The target is the entry exclusion lipoprotein TrbK from Streptomyces, possibly a single domain of it.

Target sequence: MKRLHLPAVVAVALATTFLTGCSAPSPAEAGEEYGSTIKHGDAQVKCIVQSLKEYEDERDTDAFVEACKERAER

Starting minibinder sequence: QDERIERLESELSPELIEVAEVIILRAGRNRRLAKELIRAVLRRSEKGEIFIEYLSLVGPDNEDVRYIIREVLA

Computed backbone of the complex, before any changes:
Amino acid sequence: MKRLHLPAVVAVALATTFLTGCSAPSPAEAGEEYGSTIKHGDAQVKCIVQSLKEYEDERDTDAFVEACKERAER
Amino acid sequence: QDERIERLESELSPELIEVAEVIILRAGRNRRLAKELIRAVLRRSEKGEIFIEYLSLVGPDNEDVRYIIREVLA
């Protein structure tokens, strides 16, 4: 309960990080990173599910899924 | 109604239940990927009929979900 104050401090730090720009991952970079964690099985399903959890915009989900599937297949 | 949903959930994996949830969440904003996801499930899972019945029961008022199901099954 009392640890709810910490989320506000974390939120400020995250906002600062995003404002610095180049260190924030693009949807494609995030997709590649997620795809690298997939060892076996249903890369297509896992990549699409994760993209839909993280993004609402079709351009972002498409970039995520493409990079994710390509990375998982290597 | 609730008993039928519970039975279908007991026959589906936690992964497929999560898939259904993200489809319902995003069908309005990313219809194409939601459709691709349903097709991937049907191609890879023996429980495709159960999955479709479940999706139809938990999302009956979602016009986008009903449309996607009809299109995939056509």

All structures and effects on binding described here are computed, and none has been tested by experiment.

## Step 1: N30L

N30L is predicted to leave the stability of the complex essentially unchanged. In a binder loop, Asn30 lies against the target's Leu52 and Glu58 and hydrogen bonds to its Thr61. Leucine cannot form that bond, but it touches the same residues and also reaches the target's Glu56, so added packing may offset the lost polar contact. The starting sequence remains the working design.

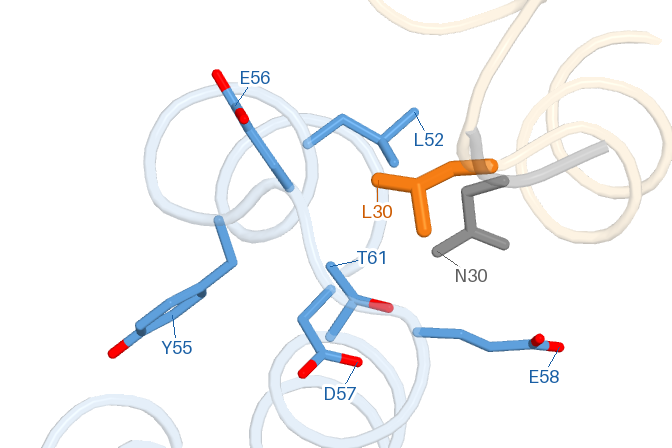
N30L, with the old side chain in gray, the new one in orange, and target residues including Leu52, Glu56, Glu58 and Thr61 in blue. In every panel, a dashed line is a polar contact in that particular model; a bond that most other predictions lack is treated as absent in the text.

## Step 2: G28A

G28A is predicted to stabilize the complex and enters the working design. Neither residue at this helix 2 position makes a lasting contact with the target. The neighboring binder Arg29, however, gains hydrogen bonds to the target backbone at Leu52 and Tyr55. Meanwhile, binder Arg26 loses its salt bridge to target Glu56, and binder Asn30 and Leu33 lose contact with Leu52. Alanine favors a helix more than glycine does, so the benefit may come indirectly from a steadier helix 2.

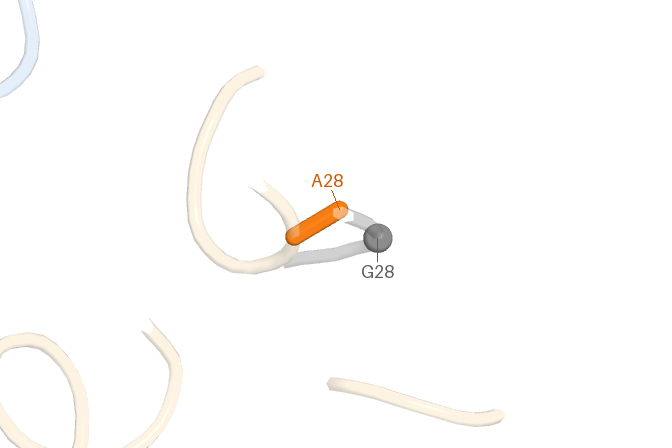
G28A in the binder, with no target residue near enough to be drawn.

## Step 3: R26W/R29Y

R26W/R29Y comes out far behind in the prediction and is not kept. In the working design, both helix 2 arginines hydrogen bond to the target backbone at Leu52, and Arg29 also bonds to the target's Tyr55 backbone and pairs with its Glu56. The variant cannot be placed reliably on the target. Aromatic rings lack the charge and flexible reach of arginine, which may explain the loss, although the effects of the two mutations cannot be separated.

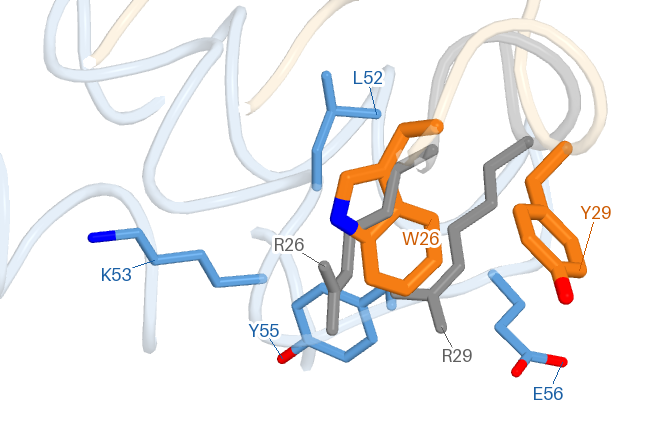
R26W and R29Y beside target Leu52, Lys53, Tyr55 and Glu56.

## Step 4: V22F/V41E

V22F/V41E is computed to be neutral, and the working design stays as it is. On binder helix 2, Phe22 meets the same target residues as the valine it replaces: Val49, Leu52 and Lys53. Position 41, on binder helix 3, only grazes target Val45 as either valine or glutamate. The salt bridge from binder Glu18 to target Lys53 disappears. The ring thus seems to be accommodated without finding any new partner.

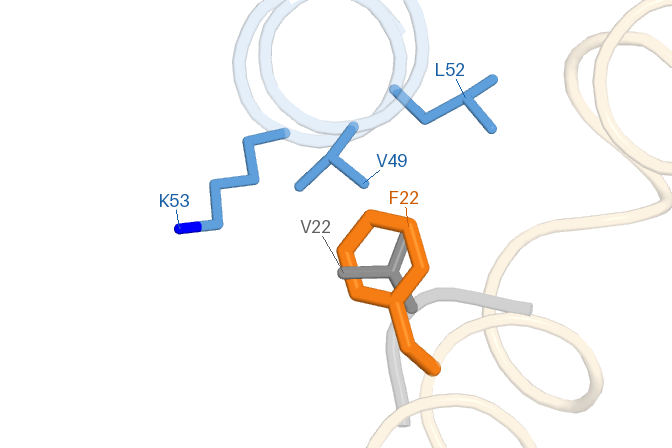
V22F against target Val49, Leu52 and Lys53.

## Step 5: N30L/R44S/P60E

N30L/R44S/P60E comes out ahead in the prediction, and all three mutations are carried forward. Binder Leu30 exchanges the asparagine's hydrogen bonds to target Thr61 and Asp62 for packing against Leu52 and Glu56, while still touching Glu58. On binder helix 3, Ser44 gives up the arginine's salt bridge to target Asp42 and only brushes the surface. Loop position 60 has no steady partner before or after.

Elsewhere, binder Glu15 pairs with target Lys46, binder Glu18 meets target Val49, and binder Arg26 bonds to the target's Tyr55 backbone as binder Arg29 releases its backbone bonds. No single mutation can be credited, particularly since N30L alone is neutral in step 1.

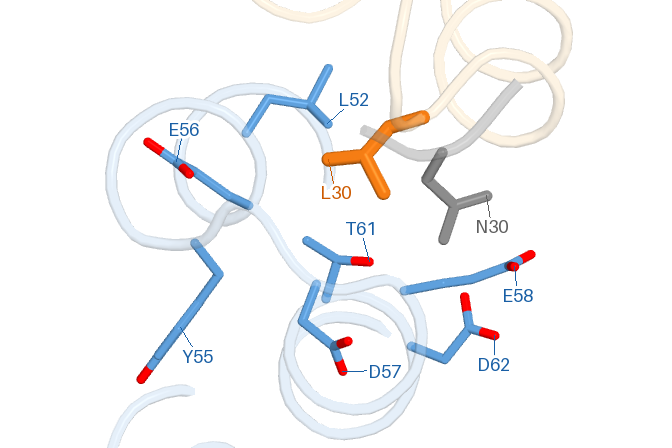
N30L among target residues including Leu52, Glu56, Glu58, Thr61 and Asp62.

## Step 6: S10A/L33M

The prediction places S10A/L33M level with the working design, which is retained. Position 10, on binder helix 1, does not engage the target. Leu33, on binder helix 3, rests against the target's Ile48, Leu52 and Thr61, and the longer methionine extends this contact to Asp62 and Val65. Binder Ser44 gains a hydrogen bond to target Asp42, while binder Arg43 loses its bond to target Gln44. The cost of ordering a flexible methionine may cancel the value of its wider reach.

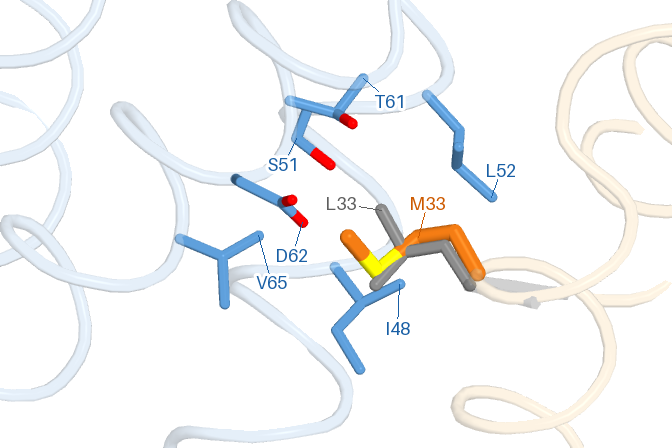
L33M with target residues including Ile48, Leu52, Thr61, Asp62 and Val65.

## Step 7: I23S/L30S/E49G

I23S/L30S/E49G is predicted to destabilize the complex greatly and is set aside. Binder Leu30 covers the target's Leu52, Glu56 and Glu58, whereas serine scarcely reaches Glu58. The binder's Glu18 and Val22 also lose contact with target Val49, and its Arg26 loses the bond to the target's Tyr55 backbone. Reduced packing at the loop is a plausible cause. Binder positions 23 and 49 make no regular target contact, but serine and glycine there could also weaken helices 2 and 4.

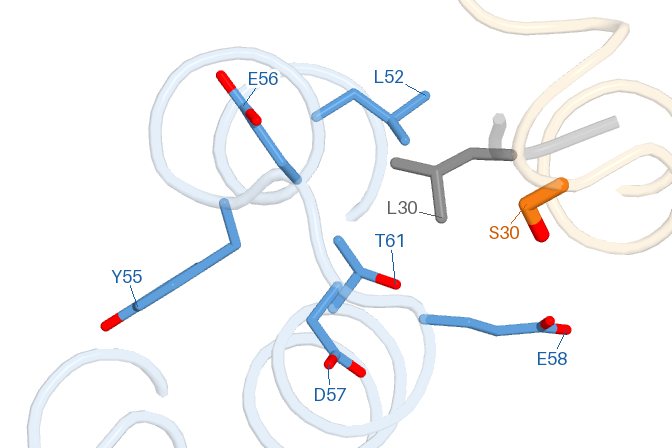
L30S near target residues including Leu52, Glu56 and Glu58.

## Step 8: E15W/V19I/R26L

E15W/V19I/R26L is computed to be strongly unfavorable and is not adopted. All three sites lie on binder helix 2. Before mutation, Glu15 pairs with target Lys46, Val19 lightly touches target Val45 and Val49, and Arg26 bonds to the target backbone at Leu52 and Tyr55 while pairing with Glu56. The variant has no dependable modeled position. Its nonpolar replacements cannot reproduce those charged interactions, and the loss of Arg26, shared with step 3, is a likely contributor.

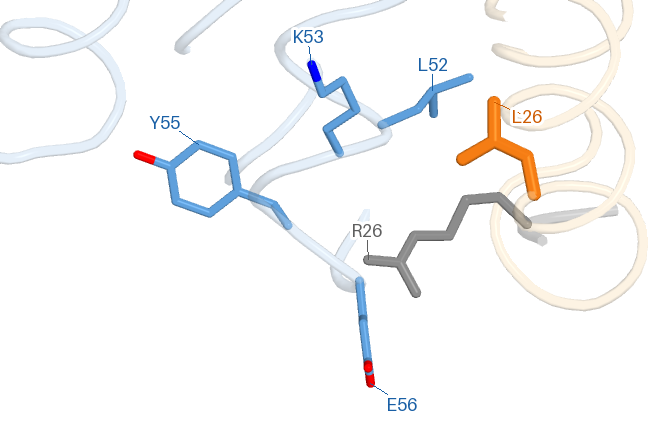
R26L, with the variant laid onto the earlier design's pose, beside target Leu52, Lys53, Tyr55 and Glu56.

## Step 9: V19A/Y67E

V19A/Y67E is computed to be favorable and becomes the working design. On binder helix 2, Val19 skims the target's Val45 and Val49, while alanine skims only Val49. Position 67, on binder helix 5, has no steady target contact in either form. New packing appears between binder Glu15 and Val41 and target Val45, and between binder Glu18 and target Lys53. A smaller residue at 19 may let the surrounding side chains settle closer, though an indirect effect of Y67E is also possible.

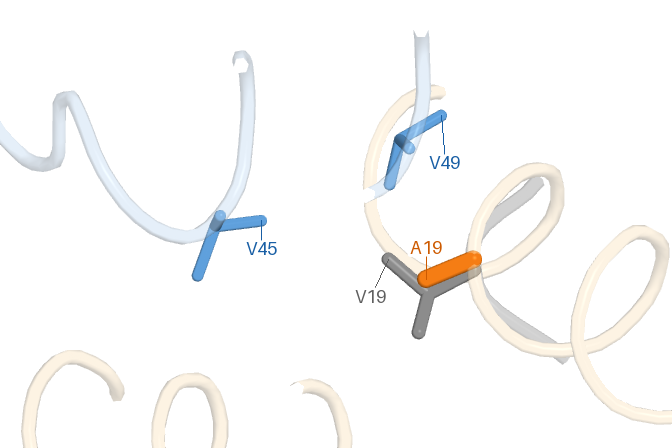
V19A opposite target Val45 and Val49.

## Step 10: I23T/S44T

With I23T/S44T, the predicted stability hardly moves, and neither mutation is kept. Threonine at position 44 of binder helix 3 lies against target Asp42 just as serine does, so its extra methyl group finds no new partner. Position 23 on helix 2 remains out of contact with the target and appears to tolerate threonine, which is branched like the original isoleucine.

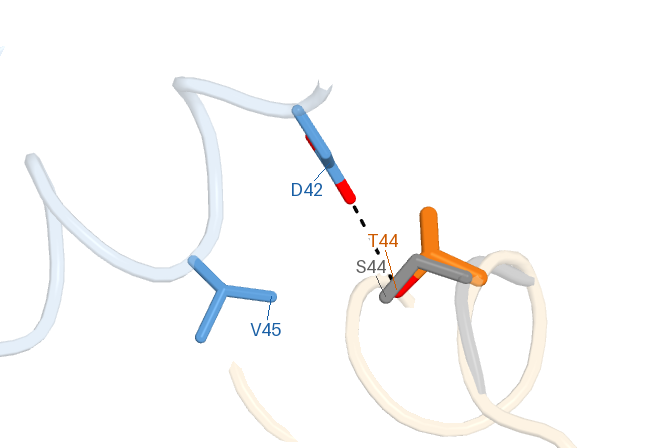
S44T next to target Asp42 and Val45.

## Step 11: R26I/L30D/V41I

R26I/L30D/V41I falls far behind the working design in the prediction and is discarded. No reliable arrangement of the complex emerges, so only the former contacts offer an explanation. Isoleucine cannot supply binder Arg26's hydrogen bonds to the target backbone or its salt bridge to target Glu56. Aspartate at binder position 30 would put a negative charge beside the target's acidic Glu56, Asp57 and Glu58. Either could be costly, and the effect of enlarging binder Val41 against target Val45 remains unresolved.

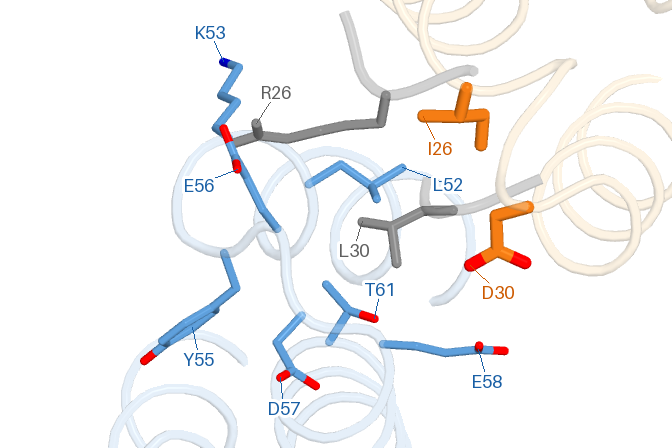
L30D and R26I with target residues including Leu52, Tyr55, Glu56, Asp57 and Glu58.

## Step 12: A40Q

A40Q comes out even with the working design in the prediction and is not carried forward. Ala40, on binder helix 3, touches target Gln44. Glutamine additionally reaches the target's Val45 and hydrogen bonds to its Asp42. Nearby, binder Glu36 replaces binder Arg43 as the hydrogen bond partner of Gln44, and binder Val41 loses contact with Val45. The gains and losses appear to balance.

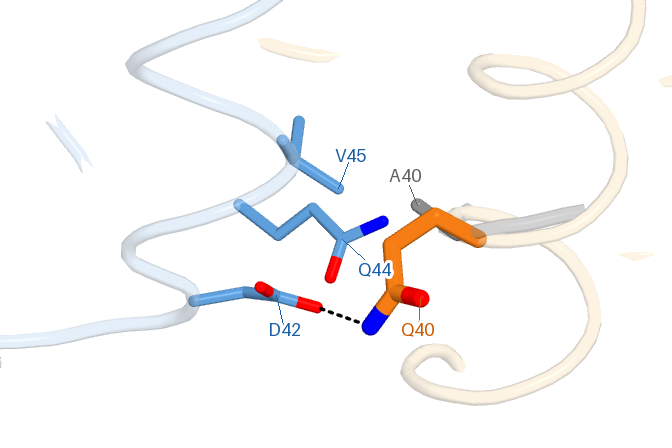
A40Q beside target Asp42, Gln44 and Val45.

## Step 13: L37I/A40S

L37I/A40S is predicted to destabilize the complex, so the working design stands. Leu37, on binder helix 3, sits on a hydrophobic patch formed by the target's Val45, Ile48 and Val49. Isoleucine, which branches closer to the backbone, no longer reaches Val45, and binder Val41 loses that contact too. Binder Ser40 hydrogen bonds to target Gln44, while binder Arg43 ceases to. Poorer coverage of Val45 may account for the decline, although neither mutation is examined alone.

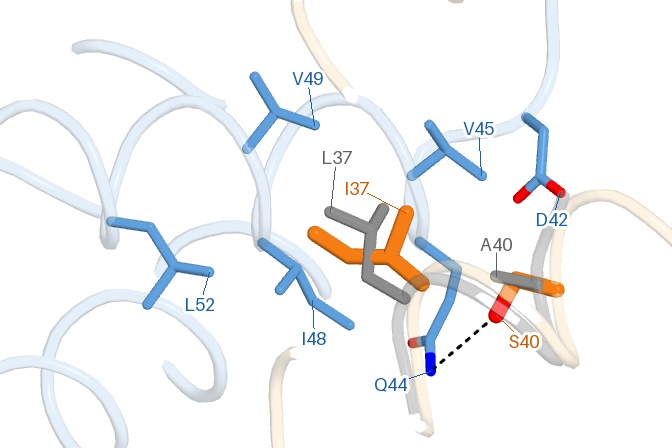
L37I and A40S with target residues including Gln44, Val45, Ile48 and Val49.

## Step 14: R32I

R32I is computed to be neither favorable nor unfavorable, and arginine is retained. On binder helix 3, Arg32 forms salt bridges with the target's Glu58 and Asp62, whereas isoleucine makes only glancing contact with Glu58. These ion pairs therefore seem to add little net stability, as often happens when charged groups can interact about as well with water.

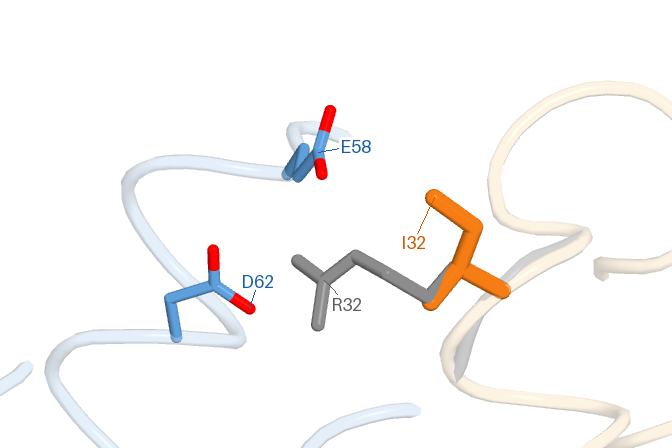
R32I facing target Glu58 and Asp62.

## Step 15: S10E/L30A/L33M

In the prediction, S10E/L30A/L33M comes out behind, and it is dropped. Binder Leu30 packs against the target's Leu52 and its Glu56 to Glu58 stretch, a surface that alanine hardly reaches. Binder Met33 again extends to target Asp62 and Val65. Target Glu58 gains backbone hydrogen bonds with binder residues 31 to 33 but loses its salt bridge to binder Arg32. Since position 10 stays off the interface and L33M is tolerated in step 6, L30A is the likeliest cause, though it is not isolated.

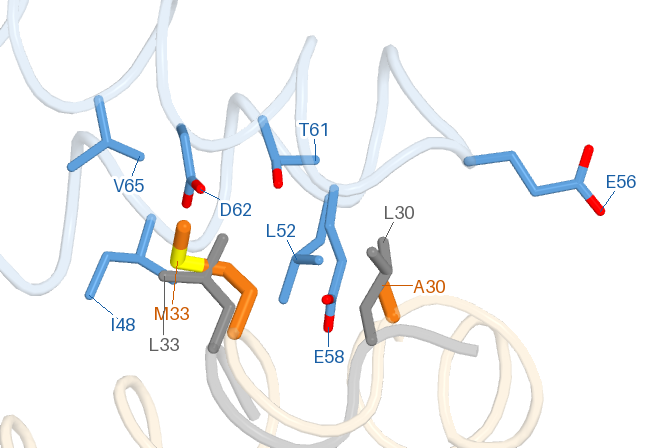
L33M and L30A among target residues including Ile48, Leu52, Glu58, Asp62 and Val65.

## Step 16: L37F

L37F is predicted to destabilize the complex severely, and leucine is kept. Binder Leu37 fits against the target's Val45, Ile48 and Val49, but with phenylalanine the binder has no well-defined placement. Because this is a single mutation, the effect belongs to position 37. The rigid ring is probably too bulky for the site, which suggests, together with step 13, that shape matters here as well as hydrophobicity.

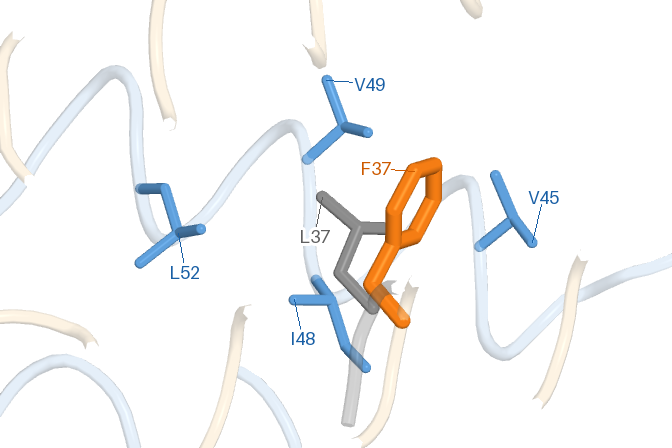
L37F, with the variant superimposed on the earlier design's pose, against target Val45, Ile48, Val49 and Leu52.

## Step 17: E18K

E18K makes no appreciable difference to the prediction and is not adopted. Glu18, on binder helix 2, lies along the target's Val49 and Lys53 and forms a salt bridge with the latter. Lysine loses the ion pair but preserves the packing. Tolerance of a full charge reversal suggests that this salt bridge contributes little.

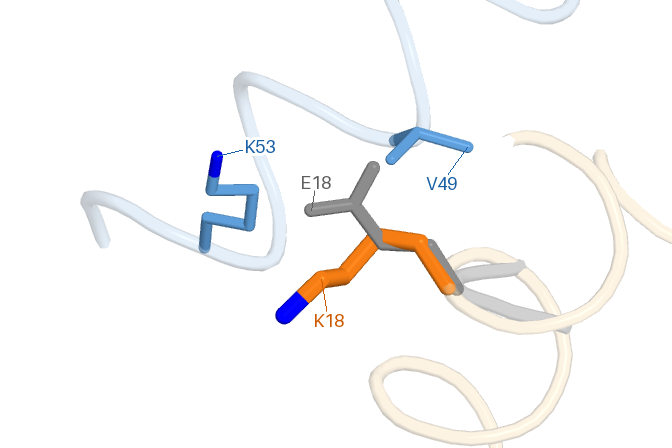
E18K alongside target Val49 and Lys53.

## Step 18: I24T/L33M/E46S

I24T/L33M/E46S is computed to be neutral, leaving the working design in place. Binder positions 24, in helix 2, and 46, in a loop, have no persistent target contact before or after. Binder Met33 once more adds the target's Asp62 and Val65 to the leucine's partners, and the bond from binder Arg43 to target Gln44 is again lost. As in step 6, broader contact brings no predicted advantage.

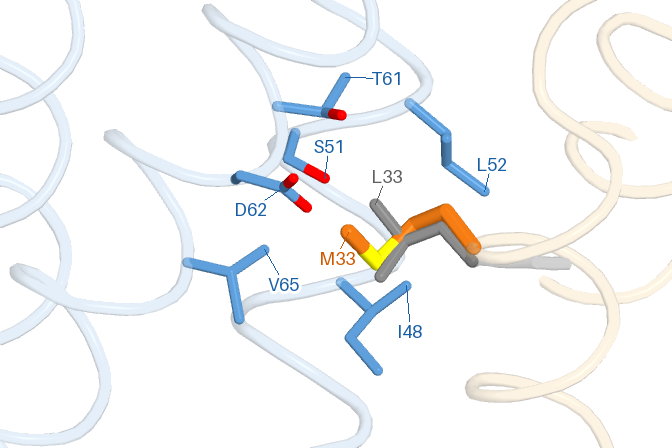
L33M surrounded by target Ile48, Ser51, Leu52, Thr61, Asp62 and Val65.

## Step 19: E18Q

The prediction puts E18Q on a par with the working design, so glutamate stays. Glutamine on binder helix 2 maintains the packing against the target's Val49 and Lys53 without the salt bridge. Acidic, basic and neutral side chains thus fare alike at position 18, perhaps because all are long enough to lie across the same surface.

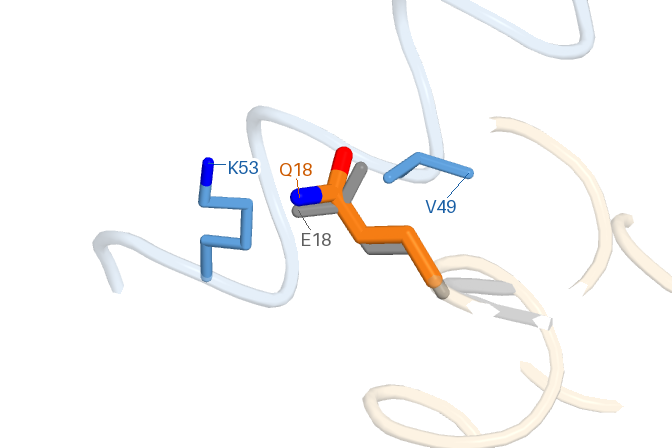
E18Q beside target Val49 and Lys53.

## The final design and the preferences of TrbK

The best design overall is the one from step 9. It carries V19A/G28A/N30L/R44S/P60E/Y67E, comes out far ahead of the starting sequence in the prediction, and has a confidently modeled interface.

Final sequence: QDERIERLESELSPELIEAAEVIILRAARLRRLAKELIRAVLRSSEKGEIFIEYLSLVGEDNEDVREIIREVLA

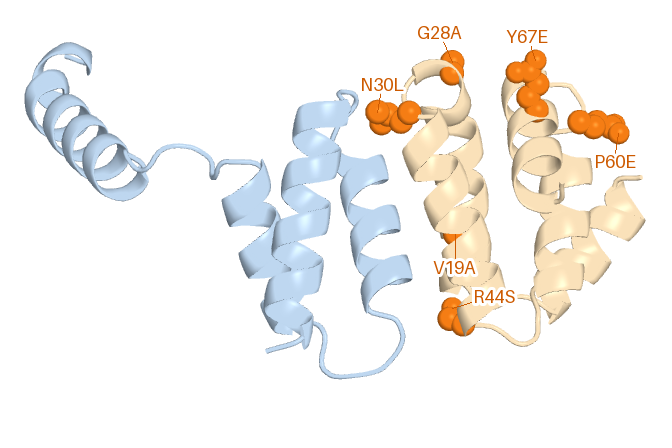
The final complex, with the target in pale blue, the binder in pale orange, and side chains that differ from the start as orange spheres.

The predictions favor a binder that covers the target's Val45, Ile48, Val49 and Leu52 with aliphatic side chains, here the binder's Val22, Leu30, Leu33, Leu37 and Val41. Leucine at 37 is the clearest preference. At the target's acidic loop, they favor binder Arg26, which bonds to the target backbone and pairs with Glu56. Every variant lacking it falls far behind, although each carries other mutations. Binder position 30 appears to need a side chain the size of leucine or asparagine, without a negative charge. Alanine is favored at 28 and, in combination with Y67E, at 19.

Changes to avoid in the binder are phenylalanine at 37 and, on the evidence of combined mutations, isoleucine at 37, hydrophobic replacements for Arg26, and small or acidic residues at 30. The salt bridges from binder positions 18 and 32 appear individually dispensable, and the larger side chains tried at 22, 33 and 40 are tolerated without any predicted gain in binding.